# Reshaping a minibinder against the bacterial protein Fic

The target was Fic (filamentation induced by cAMP), a bacterial protein, of which the sequence here may represent a single domain. Its binding site combined a largely nonpolar helical face with neighboring loops bearing aromatic, polar and positively charged residues.

Target sequence: MVVREKNDLVQWIRFFLNAIAATAEKSTTTLNDILKLKASLEQSMYPALGKRLKAGQAFFTLLFSNPFASSKSVQKITGLSPKAANDLIGKFVELDILKESTGYQRNRIFVFKSYLDLFNKGEKA

Starting binder, 82 residues in three helices: QSFEELMDEAVNEFLAAMSKVKNRRRSIAIVKMLIRMFKGMVKLNNEAIEDGPPDDIRDAKDAARGFKKAVRKLQAMLAKLQ

Modelled complex:
């Protein structure tokens, strides 16, 4: 099987940058779309976080400023143990908010998939 | 071809396309967002450099160089826009 994690990341970044440039003139709806995405994800994921709600909210808010995360970055943001931070990341992956992007054996990097997909929204024929 | 080289090609393509964008305020916002994003990626790859196995360290150094160069190029574009 192709080891695609590193090549997938740079290829994803290329598509992302191309989409941003292609829609830059007309991206006036992007701010409203970000706010709608935030509200939608809060409605769907906060019930799923249970006792981790406060930690999850802190992490989720920072994803809009930096859409990449690792277990260590989540631990630093939230104060959670390594196990609890990994569980929180796993919940976000189950909800299709995060996707693992690097394939590193350790210090895996996750991307805010839903946020970045927002920038591909205007790609139609 | 290294991550650094592929990333630089992608960034160069982006910068060329962005030079044609007339909405200056939006271009500034986009470039600022990308600078924050890629600075974040440098930090995350530094974690792998500090605490990874040898294969991860090599790949993370390559990625960190790519993201650092991207940040410098985006900062230069931001300066022209401001």
């Amino acid at each position: 099987m192709v080891v695609r994690e590193k090549n997938d990341l740079v290829q994803w970044i290329r598509f992302f940058l191309n989409a941003i440039a292609a829609t830059a003139e007309k991206s006036t709806t992007t701010l409203n779309d970000i706010l709608k995405l935030k509200a939608s994800l809060e409605q769907s994921m906060y019930p799923a976080l249970g006792k981790r709600l406060k930690a999850g909210q802190a992490f989720f808010t920072l994803l809009f400023s930096n859409p990449f995360a690792s277990s260590k970055s989540v631990q630093k943001i939230t104060g959670l143990s390594p196990k609890a931070a990994n569980d929180l990341i796993g919940k976000f992956v189950e909800l299709d908010i995060l996707k693992e992007s690097t394939g590193y054996q350790r210090n895996r990097i996750f991307v805010f998939k839903s946020y970045l997909d927002l920038f591909n929204k205007g790609e139609k024929a | 071809q290294s991550f650094e080289e592929l990333m630089d090609e992608a960034v160069n393509e982006f910068l060329a396309a962005m030079s044609k964008v007339k909405n200056r305020r939006r271009s500034i916002a986009i470039v600022k967002m990308l600078i924050r994003m890629f600075k974040g990626m440098v930090k995350l790859n530094n974690e792998a450099i500090e605490d990874g196995p040898p294969d991860d360290i090599r790949d993370a150094k390559d990625a960190a160089r790519g993201f650092k160069k991207a940040v410098r190029k985006l900062q230069a574009m931001l300066a022209k826009l401001q």

All structures and binding effects were computed rather than measured, so they may be mistaken. In each round, a script made one or more replacements in the baseline, meaning the best design up to that point.

## Round 1: Met37 to Trp

Changing Met37 to Trp in the binder's second helix made the modelled interaction stronger. Methionine had rested against target Phe16, Pro67 and Phe68. Tryptophan kept these partners, reached Leu116 and Phe119, and hydrogen-bonded to the Ser65 backbone, although binder Phe38 lost target Ile13. Its broad ring, with an NH donor, probably filled this nonpolar patch better. Trp37 joined the baseline.

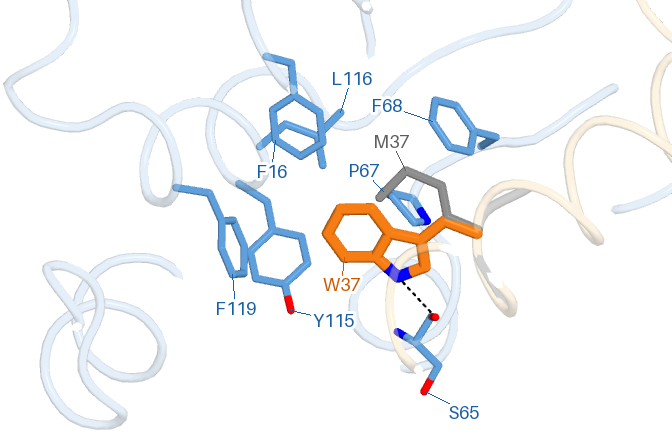
Met37 (gray) to Trp (orange), with target residues in blue, including Phe16, Ser65, Phe68 and Phe119. Here and below, any dashes link polar atoms that lie close in one sampled model; the text goes by what most predictions agree on, which may be fewer bonds.

## Round 2: Met7 to Leu

With Met7 to Leu in the first helix, the modelled interaction was essentially unchanged. Methionine had leaned on target Val10 and Ile13, which the shorter leucine only grazed, suggesting that a snug fit here mattered little. The baseline kept methionine.

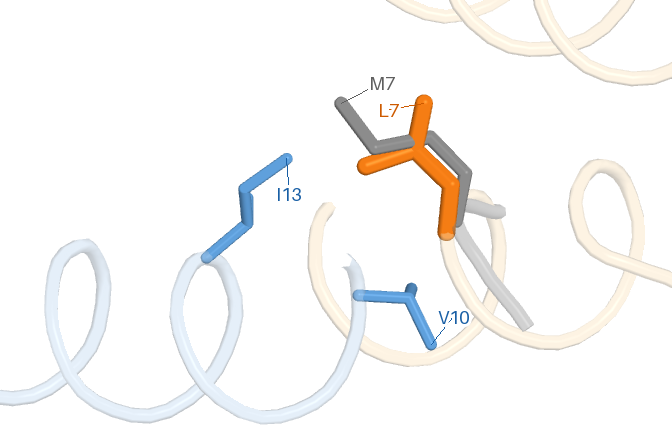
Met7 to Leu, beside target Val10 and Ile13.

## Round 3: Ala48 to Phe

The second-helix replacement Ala48 to Phe weakened the modelled interaction and was dropped. The ring retained alanine's contacts with target Tyr104 and Asn107 and added Ser70 and Ile109. Despite further gains elsewhere, binder Leu44 lost target Ile109, and binder Asp51 lost its bonds to target Arg106 and Asn107. The extra bulk may have displaced useful neighbors.

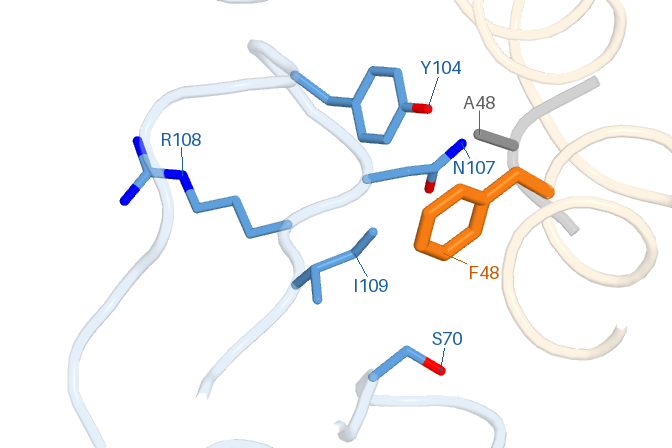
Ala48 to Phe, with target Ser70, Tyr104, Asn107 and Ile109.

## Round 4: Met18 to Leu, Leu34 to Tyr and Asp51 to Pro

Together, Met18 to Leu, Leu34 to Tyr and Asp51 to Pro gave a weaker modelled interaction, and none was kept. In the first helix, Leu18 gave up methionine's hold on target Ala21 and Ala24. In the second, Tyr34 stayed against target Leu17, added Phe16 and Ile20, and hydrogen-bonded to the Phe16 backbone. Uncharged Pro51 forfeited the salt bridges to target Lys72 and Arg106. The losses plausibly outweighed the gains, but no single replacement could be blamed.

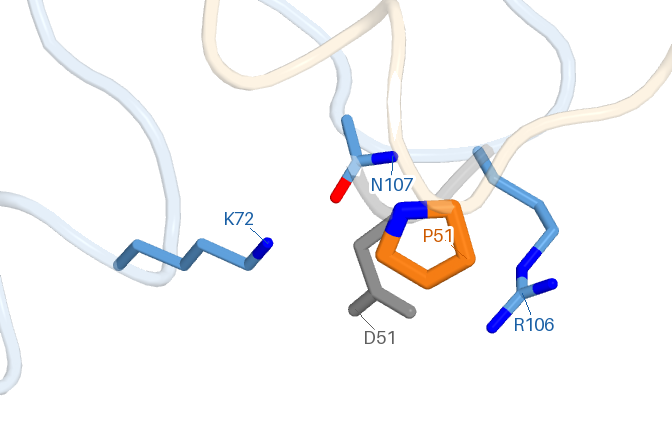
Asp51 to Pro, near target Lys72, Arg106 and Asn107.

## Round 5: Arg36 to Met

After Arg36 to Met in the second helix, the modelled interaction got weaker. A hydrogen bond to the backbone of target Ser65 gave way to simple contact, and binder Asp51 lost its salt bridge to target Arg106. A nonpolar side chain may have been a poor match for this polar spot. The baseline stood.

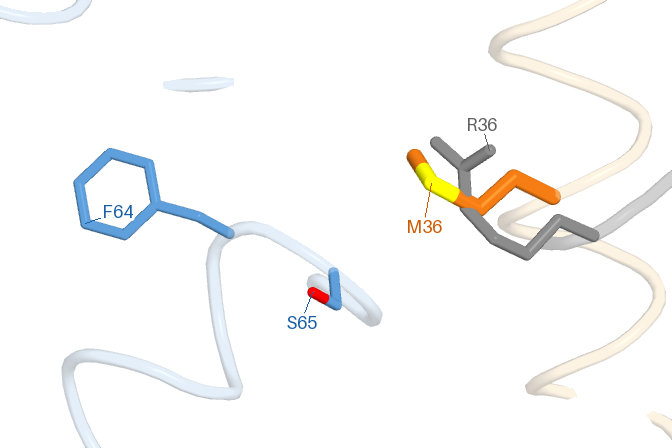
Arg36 to Met, alongside target Phe64 and Ser65.

## Round 6: Asp62 to Glu

Asp62 to Glu, in the third helix, left the modelled interaction about where it was and was not adopted. Both acids formed a salt bridge with target Lys6, so the longer reach apparently added nothing.

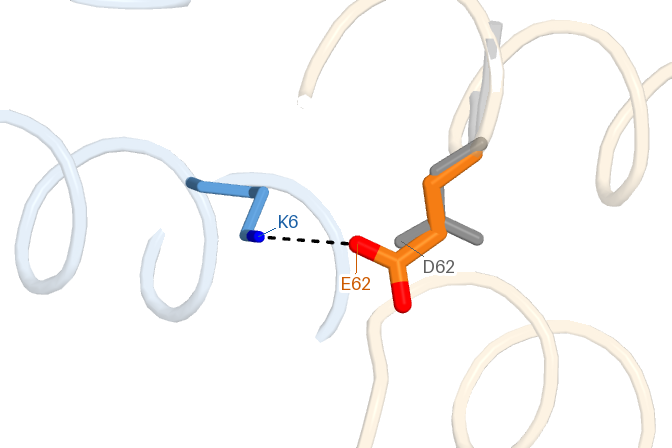
Asp62 to Glu, with target Lys6.

## Round 7: Gly40 to Phe

Changing Gly40 to Phe in the second helix made the modelled interaction far weaker. Glycine had only brushed target Asn66, whereas phenylalanine pressed against Asn66, Phe68, Ala69 and Ser73. Nearby contacts shifted: binder Trp37 traded target Pro67 for Trp12 and Ile13, and binder Arg36 lost its hydrogen bond. Glycine, which was retained, probably let the helix lie close to the target loop.

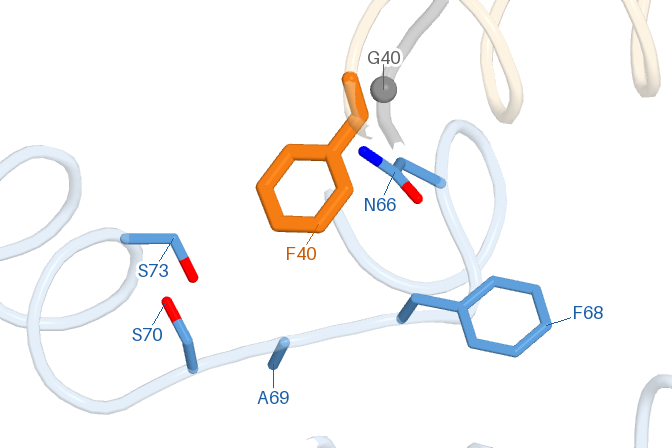
Gly40 to Phe, among target Asn66, Phe68, Ala69 and Ser73.

## Round 8: Asp51 to His, Asp59 to Tyr and Ala60 to Met

Combining Asp51 to His, Asp59 to Tyr and Ala60 to Met weakened the modelled interaction greatly, so all were discarded. His51 still touched target Lys72 but lacked aspartate's salt bridges. In the third helix, Tyr59 exchanged a salt bridge with target Lys6 for a hydrogen bond to its backbone and reached target Tyr104, which position 60 no longer contacted. Removing acids opposite positive residues was a likely cost, though it could not be separated from the added bulk.

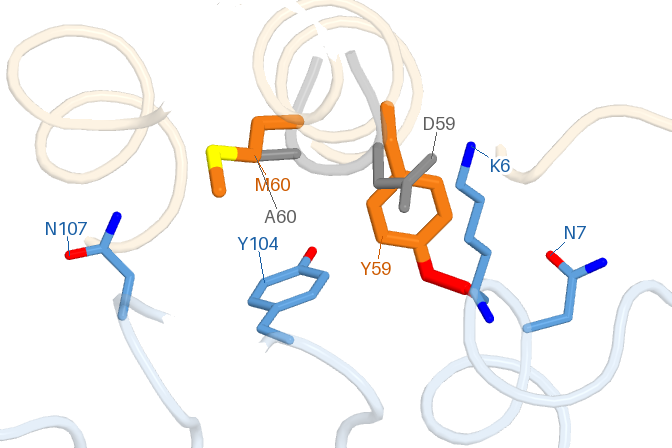
Asp59 to Tyr and Ala60 to Met, with target Lys6, Tyr104 and Asn107.

## Round 9: Met7 to Leu, Arg36 to Ser and Phe67 to Leu

With Met7 to Leu, Arg36 to Ser and Phe67 to Leu, the modelled interaction grew stronger, and all three entered the baseline. Leu7 kept target Ile13 but not Val10, while Leu67, in the third helix, largely withdrew from Ile13. Arginine's bond to target Ser65 disappeared, and the backbone of Ser36 bonded to target Asn66.

Meanwhile, binder Phe38 gained target Ile13 and Phe16, and binder Met41 moved from target Ile109 to Ile13. Smaller side chains may have let the second helix settle onto the nonpolar face. Leu7 alone had been neutral, but each replacement's share in the combination remained unknown.

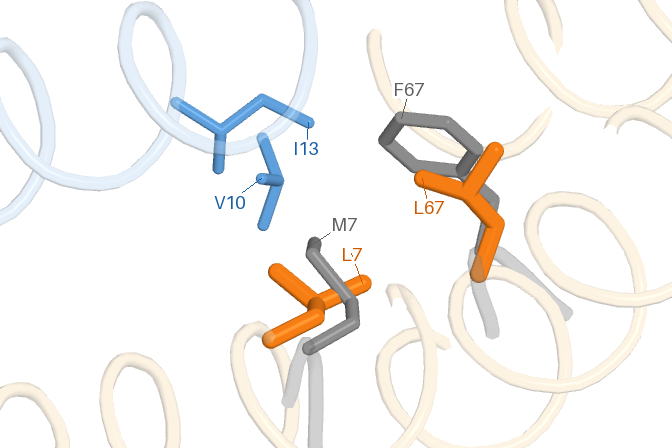
Met7 to Leu and Phe67 to Leu, near target Val10 and Ile13.

## Round 10: Met41 to Tyr

Met41 to Tyr, in the second helix, produced a much weaker modelled interaction and was rejected. Tyrosine kept target Leu9 and Phe68 but swapped Ile13 for Ile109. Binder Leu7, Trp37 and Phe38 lost target Ile13, Phe68 and Phe16, respectively. A rigid ring with a polar tip seemed to disturb a cluster that flexible methionine could fit.

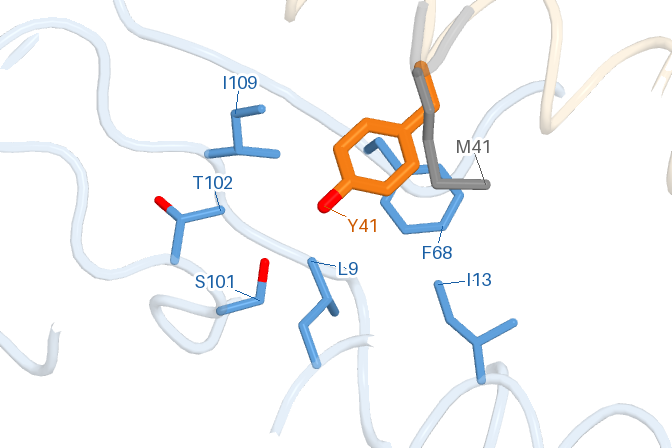
Met41 to Tyr, with target Leu9, Ile13, Phe68 and Ile109.

## Round 11: Ile30 to Tyr, Leu44 to Thr and Pro53 to Gln

When Ile30 to Tyr, Leu44 to Thr and Pro53 to Gln came together, the modelled interaction became far weaker, leaving the baseline as it was. On the second helix, Ile30 had covered target Ile20 and Ala24, and Leu44 had met target Phe68, Ala69 and Ile109. Pro53, in the following loop, had lain against target Gln105 and Arg106. The variant could not be placed reliably on the target, so disruption of these close fits was only a guess.

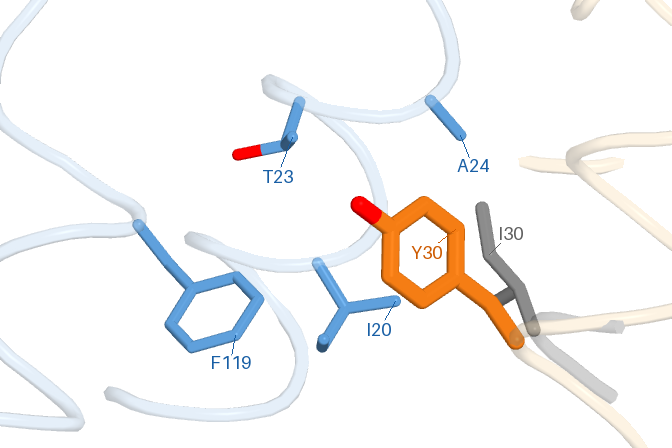
Ile30 to Tyr, with target Ile20, Thr23, Ala24 and Phe119.

## Round 12: Asn45 to Leu

The second-helix replacement Asn45 to Leu sharply weakened the modelled interaction. Leucine touched target Tyr104 and Ile109 but could not reproduce asparagine's hydrogen bond to Tyr104. Binder Asp56 also lost contact with target Gln105 and its bond to the Arg106 backbone. Asparagine, which stayed, may have helped align the binder with this whole loop.

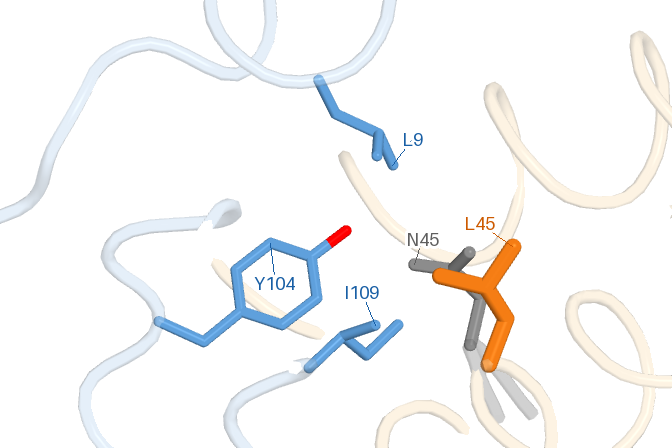
Asn45 to Leu, beside target Leu9, Tyr104 and Ile109.

## Round 13: Phe14 to Met

Following Phe14 to Met in the first helix, the modelled interaction was weaker, so phenylalanine remained. Methionine held target Leu17 and Ile20 but missed Ala21, which binder Met18 and Val21 picked up. Binder Phe38 also lost target Phe16. The flat ring probably covered this nonpolar surface better than a slender chain.

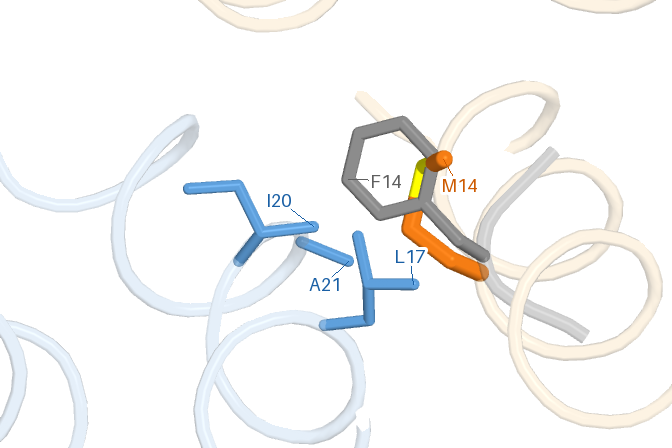
Phe14 to Met, with target Leu17, Ile20 and Ala21.

## Round 14: Asp56 to Leu

Changing Asp56 to Leu in the third helix left the modelled interaction much weaker, and the replacement was set aside. Aspartate had formed a salt bridge with target Arg4, nestled against Tyr104 and Gln105, and hydrogen-bonded to the backbone of Gln105 and Arg106. Leucine's side chain could make none of those polar bonds, a plausible cause, although the variant's position was too uncertain to reveal new contacts.

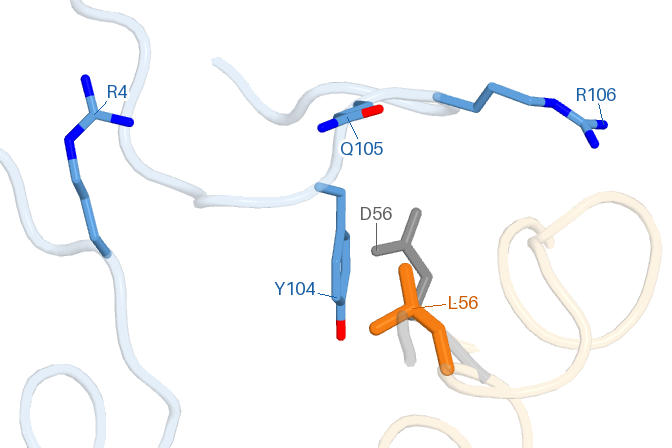
Asp56 to Leu, with target Arg4, Tyr104, Gln105 and Arg106.

## Round 15: Phe3 to Glu, Val11 to Thr and Pro53 to Ala

Phe3 to Glu, Val11 to Thr and Pro53 to Ala jointly made no appreciable difference to the modelled interaction and were not carried forward. In the first helix, Glu3 kept target Val10 but lost Leu9, and Thr11, like valine, only skimmed target Leu17. In the loop, Ala53 kept target Gln105 but lost Arg106. These positions appeared tolerant, though a new contact between binder Leu7 and target Val10 might have offset the losses.

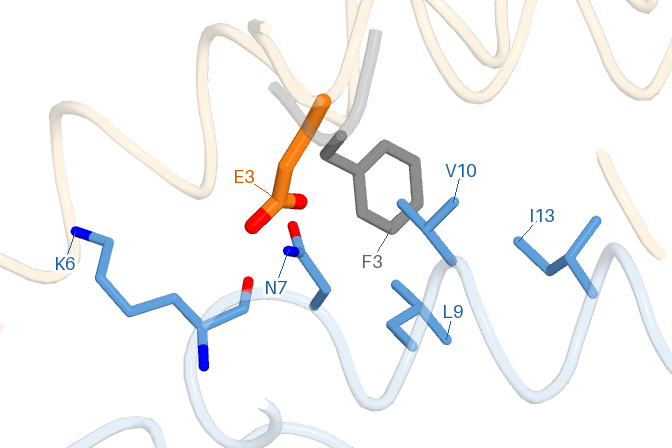
Phe3 to Glu, near target Lys6, Leu9 and Val10.

## Round 16: Leu6 to Glu

Leu6 to Glu, in the first helix, strengthened the modelled interaction and became part of the baseline. Glutamate preserved leucine's contact with target Val10, added a hydrogen bond to Gln11, and bonded through its own backbone to Arg14. It probably suited this border of the nonpolar face by pairing a hydrocarbon stem with a polar tip.

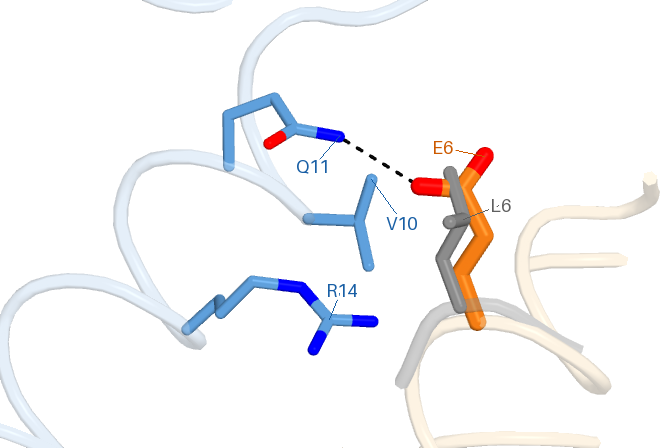
Leu6 to Glu, beside target Val10, Gln11 and Arg14.

## The resulting design

The best design carried Leu6 to Glu, Met7 to Leu, Arg36 to Ser, Met37 to Trp and Phe67 to Leu. Its modelled interaction was far stronger than the starting binder's, and its interface was predicted with confidence.

Final sequence: QSFEEELDEAVNEFLAAMSKVKNRRRSIAIVKMLISWFKGMVKLNNEAIEDGPPDDIRDAKDAARGLKKAVRKLQAMLAKLQ

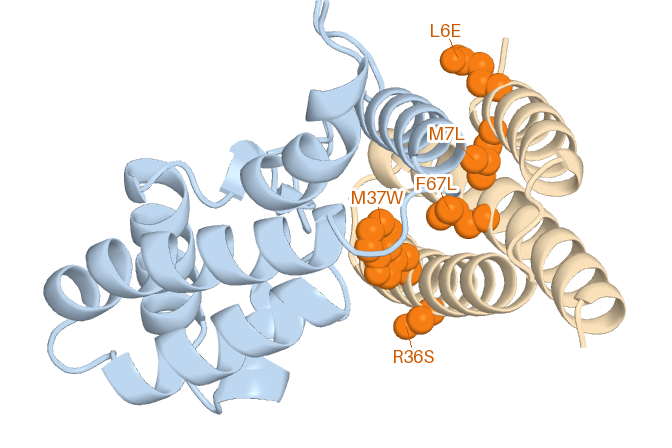
The final complex, with the target pale blue, the binder pale orange and side chains that differ from the start as orange spheres.

## What Fic wanted from a binder

The predictions favored a closely fitted nonpolar center. Binder Trp37 spanned target Phe16, Phe68 and Phe119 while bonding to the Ser65 backbone. Around it, the binder fared better with flexible Met41, aromatic Phe14 and tiny Gly40. Its Ile30, Leu34, Phe38 and Leu44 completed the nonpolar surface, although none was tested alone.

At the edges, the predictions favored specific polar partners: binder Asn45 for target Tyr104, binder Asp56 for the backbone of target Gln105 and Arg106, and binder Glu6 for target Gln11. An acid at binder position 51, facing target Lys72, also looked useful, as did smaller residues at binder positions 36 and 67, but that evidence came only from combined replacements.

The predictions disfavored aromatic rings at binder positions 40, 41 and 48, and nonpolar substitutes at 36, 45 and 56. A side chain that touched more of the target often fared worse when its neighbors lost their own contacts.